Interviewer: Which surface of the target, 4-hydroxybenzoyl-CoA thioesterase from Pseudomonadota, does this nanobody cover?

Target: MSHFAMQQKVLFQHCDPAGIVFYPRYFEMINAVVEQWFEESLNESFAAIIVAGDGVPTRRIDTDFPRPSRLGETLTFTLDVARLGRSSLDLRIAATCGGEARLNAELTLVRIARADGRPKPWPDAIVDVIESLPASPLGSSLSSSFNKEPSHGKG

Starting nanobody: QVQLVESGGGSVQAGGSLRLSCAASGRTSGIRATAWFRQAPGKERENVAVIYRRSGRTYYAESVKGRFTISRDNAKNTVYLQMNSLKPEDTAVYYCAAIDGEFVRDVREENFDYWGQGTQVTVSS

Designer: It covers a strand edge, a neighboring acidic helix and the loop beyond. All structures and binding effects here are computed, not measured. Numbering is sequential along each chain rather than by antibody convention, and substitutions are always in the binder.

Interviewer: Would Glu102Asp/Phe103Leu/Arg105Phe, in CDR3, be expected to raise or lower binding?

Designer: Raise it, most likely, so this becomes the working design. Asp102 keeps the salt bridge to target Arg83, and Leu103 the backbone bond to target Leu84. Phe105 gives up a salt bridge to target Asp80 and lies against Val81, Ala82 and Ile130. That nonpolar patch may prefer a hydrophobic partner, but the pose shifts and no single substitution can be credited.

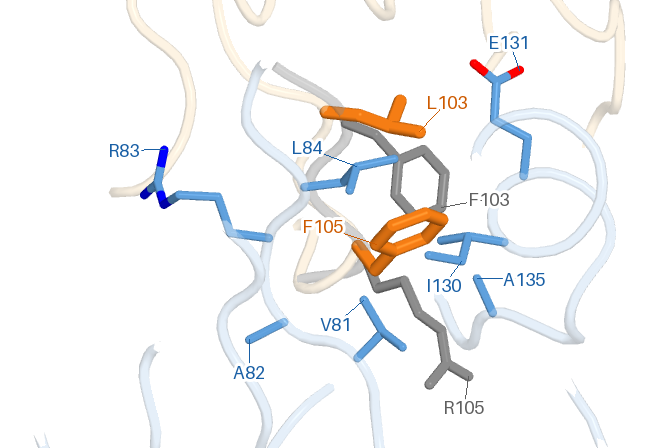
Arg105Phe and Phe103Leu near target Val81, Leu84 and Ile130, with old side chains gray, new ones orange and target residues blue. In every panel, a dashed line is a polar contact in that particular model; only those that persist from model to model count as bonds in the text.

Interviewer: How would Arg54His/Val104Trp change the interaction?

Designer: It would weaken it greatly, by prediction, leaving no reliable pose. In CDR2, Arg54 pairs with target Asp128, which a shorter, mostly neutral histidine probably cannot match. Tryptophan also adds bulk beside target Arg83.

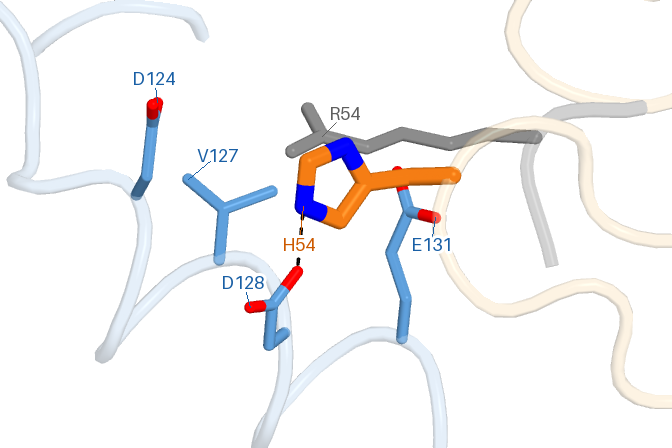
Arg54His near target Asp124, Asp128 and Glu131.

Interviewer: Consider Phe105His/Asp106Leu. Does it raise, lower or preserve binding?

Designer: It lowers predicted binding sharply, with no dependable placement. The candidate makes a hydrophobic contact more polar and removes the charge that pairs with target Arg92. Either could matter.

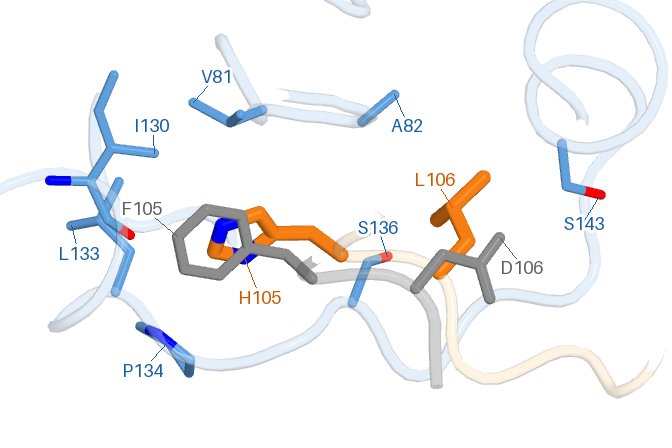
Phe105His/Asp106Leu near target Val81, Ala82 and Ile130.

Interviewer: Could Tyr52Arg/Val104Tyr cost the binder some grip?

Designer: No, the modelled grip tightens greatly, and both are kept. Tyr52 has no steady contact, whereas Arg52 donates hydrogen bonds to the target backbone at Glu131 and Leu133, where the helix ends. Tyr104 retains valine's contact with target Arg83 and reaches Phe146, Asn147 and Lys148. Both may help, and the pose shifts too.

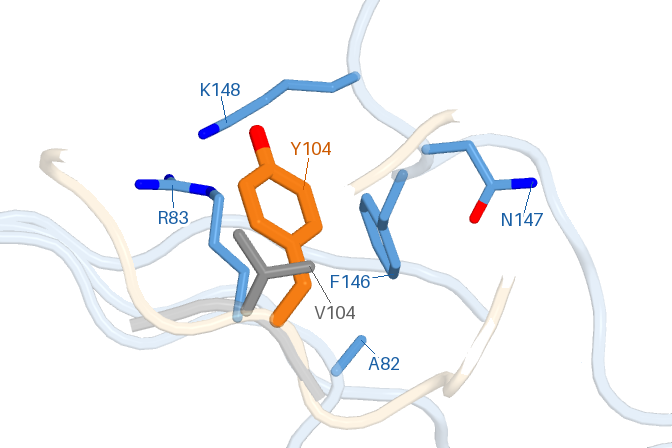
Val104Tyr near target Arg83, Phe146 and Lys148, with the old binder laid onto the new pose.

Interviewer: Assume Ser55Asn/Tyr59Arg/Asn111Thr is introduced. Is binding predicted to drop?

Designer: Yes, it is predicted to drop. Arg59 gains a hydrogen bond to the backbone of target Ser136, and Asn55 keeps one to Glu131. However, Thr111 loses its bond to target Lys148 and binder Arg57 loses some packing, which may outweigh the gain.

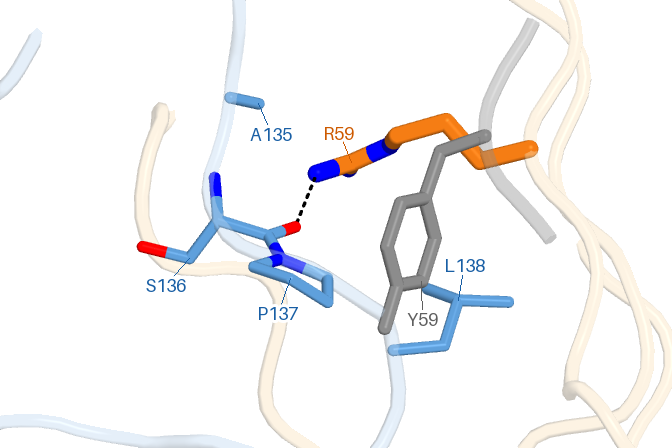
Tyr59Arg near target Ala135, Ser136 and Leu138.

Interviewer: Relative to the working design, would Phe105His/Asp113Glu raise or lower binding?

Designer: Lower it greatly, the prediction says, and no clear pose emerges. Histidine again replaces a ring nestled among nonpolar target residues, making it a suspect, although lengthening Asp113 could disturb its salt bridge to target Lys148.

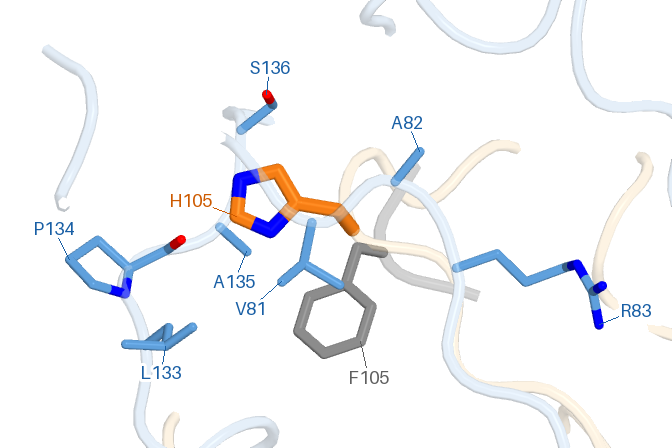
Phe105His near target Val81, Ala82 and Leu133.

Interviewer: How would Arg32Phe/Arg52Leu affect the interaction?

Designer: It would severely weaken the computed interaction, leaving the placement uncertain. Arg32, in CDR1, pairs with the charge of target Glu131, while Arg52 bonds to its backbone. Hydrophobic side chains can do neither.

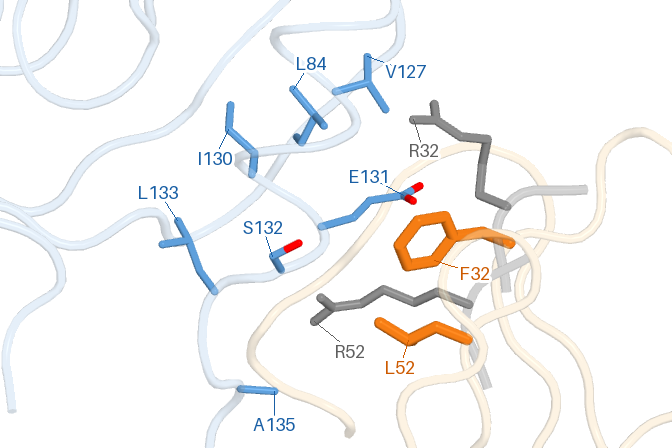
Arg32Phe/Arg52Leu near target Glu131 and Leu133.

Interviewer: Take Asn111Ile/Asp113Leu, in CDR3. Does it raise, lower or preserve binding?

Designer: It lowers predicted binding. The hydrogen bond and salt bridge to target Lys148 disappear, as does binder Asp100's backbone bond to it. Leu113 rests against target His152 instead, apparently a poor exchange.

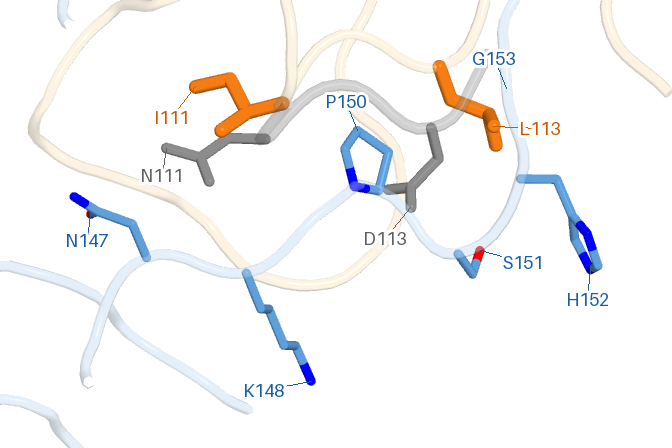
Asn111Ile/Asp113Leu near target Lys148, Pro150 and His152.

Interviewer: Could Arg54Asn/Ser55Ala loosen the grip?

Designer: Yes, the predicted grip loosens. Asn54 hydrogen-bonds to target Glu131 but lacks arginine's salt bridges to Asp124 and Asp128, and Ala55 loses serine's hydrogen bond. The acidic helix seems to favor a long, positive partner.

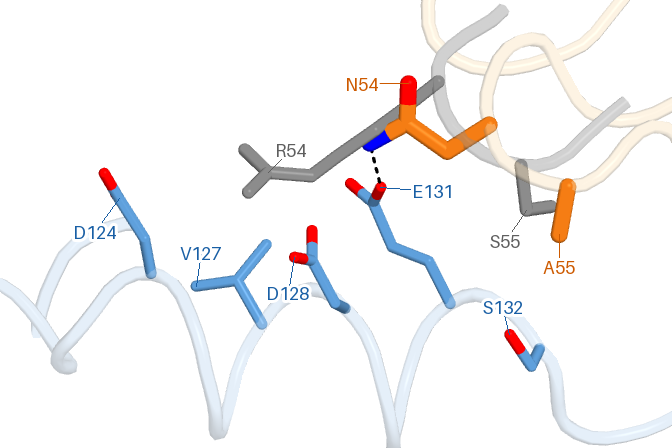
Arg54Asn/Ser55Ala near target Asp124, Asp128 and Glu131.

Interviewer: Suppose Arg32His/Ser55Asn is introduced. Is binding predicted to drop?

Designer: Yes, a steep drop is predicted, with no trustworthy pose. Both original residues engage target Glu131. Asn55 keeps its bond in an earlier candidate, so losing Arg32's salt bridge is the likelier cause.

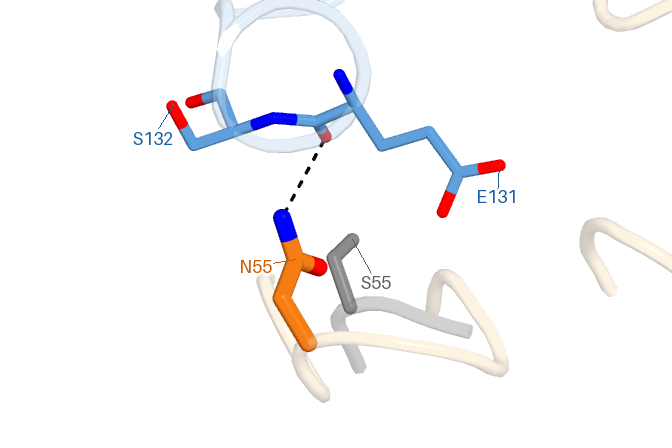
Ser55Asn near target Glu131 and Ser132.

Interviewer: Would Ser55Ala/Arg108Lys be expected to raise or lower binding?

Designer: Neither; predicted binding is about level, and the working design stays. Ala55 loses the bond to target Glu131's backbone, while Lys108 settles against target Leu138, which arginine only grazes. Either serine's bond matters little or the effects cancel.

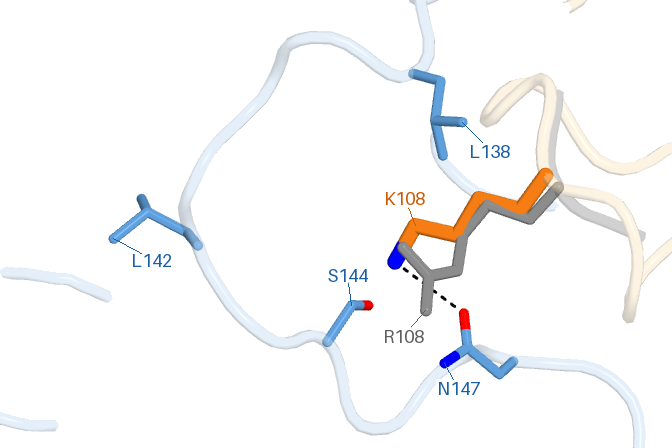
Arg108Lys near target Leu138, Ser144 and Asn147.

Interviewer: How would Leu103Ile/Asp106Ser change the interaction?

Designer: It would weaken it greatly in the model. Ile103 preserves the backbone bond to target Leu84, but neutral Ser106 loses the salt bridge to target Arg92. Binder Arg32 also loses its bridge to target Glu131, so missing charge pairs are a plausible explanation.

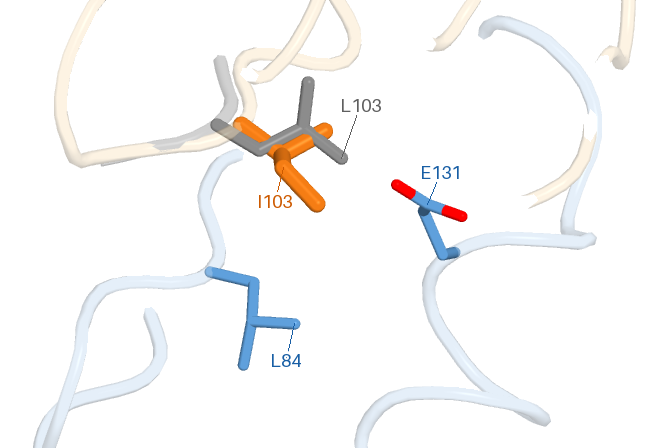
Leu103Ile near target Leu84 and Glu131.

Interviewer: Consider Phe105Leu/Arg108Thr. Does binding rise, fall or hold?

Designer: Predicted binding rises, and both join the working design. Leu105 keeps the backbone bonds and the packing against target Val81, Ala82 and Leu133, while giving up His3 and Ile130. Thr108, like arginine, hardly meets the target. These contacts don't explain the gain.

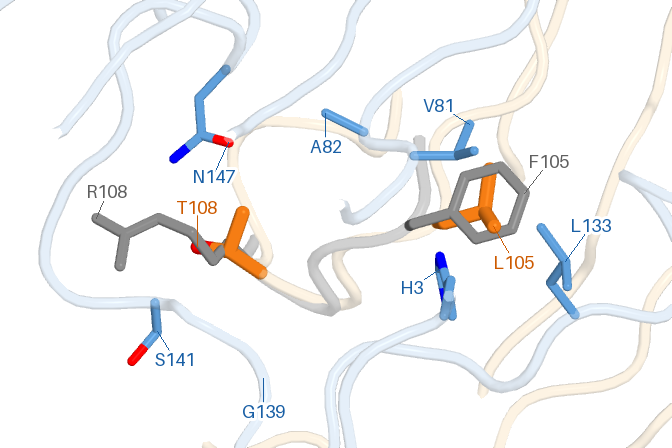
Phe105Leu/Arg108Thr near target Val81, Leu133 and Asn147.

Interviewer: Could Asp102Gln cost some grip?

Designer: Yes, the modelled grip loosens greatly. Glutamine still lies against target Arg83 and Gly85, but a hydrogen bond replaces the salt bridge to Arg83. This lone substitution suggests that the negative charge, shared by the starting glutamate, is important.

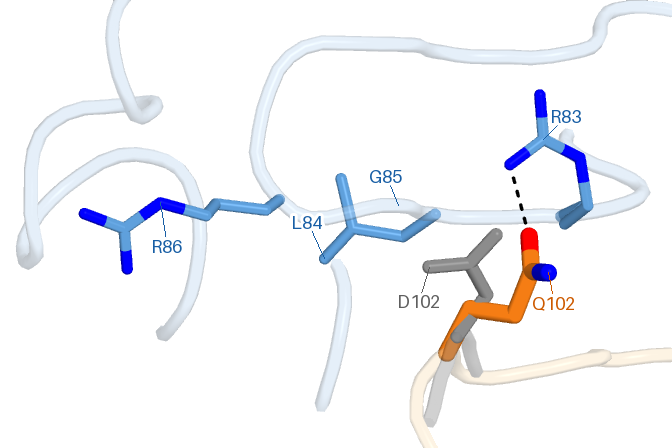
Asp102Gln near target Arg83 and Gly85.

Interviewer: Assume Arg57Thr is introduced in CDR2. Is binding predicted to drop?

Designer: No, it is predicted to rise, and Thr57 is kept. Arginine lies along target Ser132, Leu133 and Pro134 and bonds to Ser132's backbone; threonine bonds to Glu131's backbone instead. A short side chain may sacrifice less freedom on binding, offsetting the lost packing.

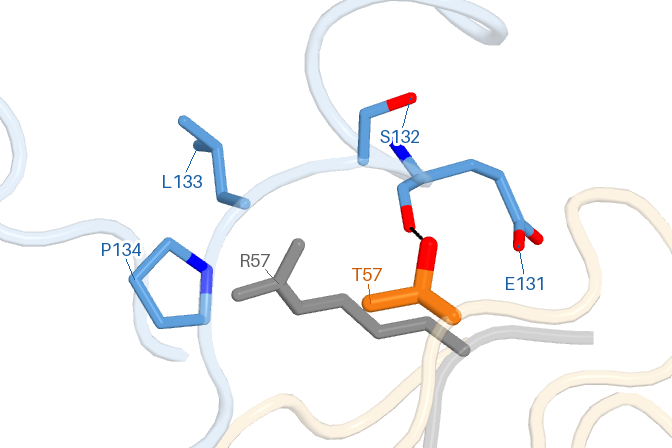
Arg57Thr near target Glu131, Ser132 and Pro134.

Interviewer: Would Tyr104Ala/Val107Tyr/Asp113Tyr be expected to raise or lower binding?

Designer: Lower it, most likely by a lot. Ala104 loses tyrosine's packing, Tyr107 the backbone bond to target Ser136, and Tyr113 the salt bridge to target Lys148. The pose shifts, breaking the bonds from binder Ser55 and Thr57 to target Glu131. New contacts with target Leu138 apparently cannot compensate.

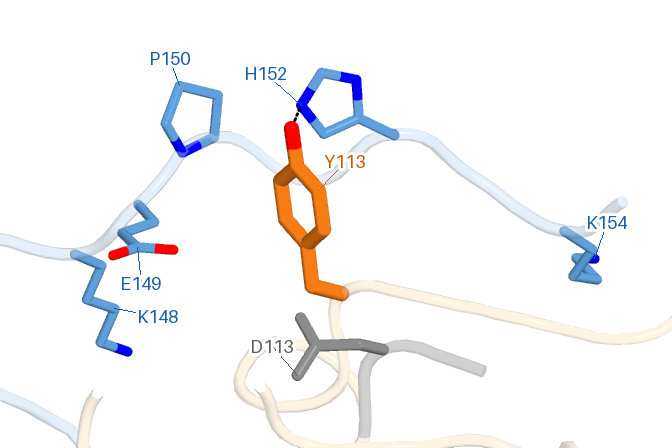
Asp113Tyr near target Lys148 and His152.

Interviewer: How would Arg52Met/Asp106Tyr change the interaction?

Designer: It is predicted to weaken it severely. Methionine cannot supply arginine's hydrogen bonds to the target backbone. Tyr106 gains bonds to target Phe146 and Asn147 but forfeits the salt bridge to Arg92. Either loss could dominate.

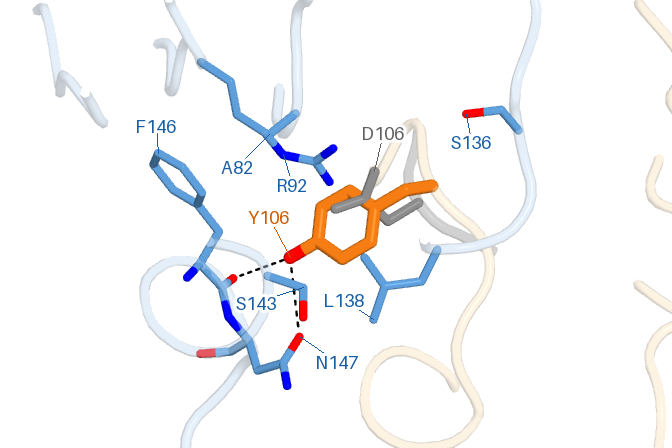
Asp106Tyr near target Arg92, Phe146 and Asn147.

Interviewer: Which design is best overall?

Designer: The one carrying Tyr52Arg/Arg57Thr/Glu102Asp/Phe103Leu/Val104Tyr/Arg105Leu/Arg108Thr. Its predicted binding is far better than the starting nanobody's, with a confidently modelled interface.

Final nanobody: QVQLVESGGGSVQAGGSLRLSCAASGRTSGIRATAWFRQAPGKERENVAVIRRRSGTTYYAESVKGRFTISRDNAKNTVYLQMNSLKPEDTAVYYCAAIDGDLYLDVTEENFDYWGQGTQVTVSS

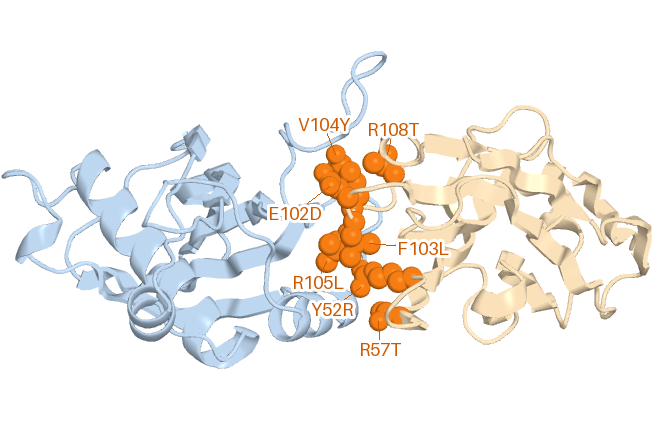
The final complex, with the target pale blue, the binder pale orange and side chains that differ from the start as orange spheres.

Interviewer: What does this target want from a binder?

Designer: At the acidic helix, the predictions favor arginines at binder positions 32 and 54 for salt bridges, and another at 52 for backbone bonds. A small, polar threonine suits 57, while 55 and 108 seem more tolerant.

In CDR3, they favor aspartates at 102, 106 and 113, facing target Arg83, Arg92 and Lys148 respectively, with the clearest evidence at 102. Binder Leu103, Leu105 and Val107 pair backbone to backbone with the target, Leu105 also covers the nonpolar patch, Tyr104 supplies broad packing, and Asn111 hydrogen-bonds to target Lys148.

Although most substitutions come in groups, the predictions argue against histidine at 105 and against trading these charge pairs or backbone bonds for hydrophobic bulk.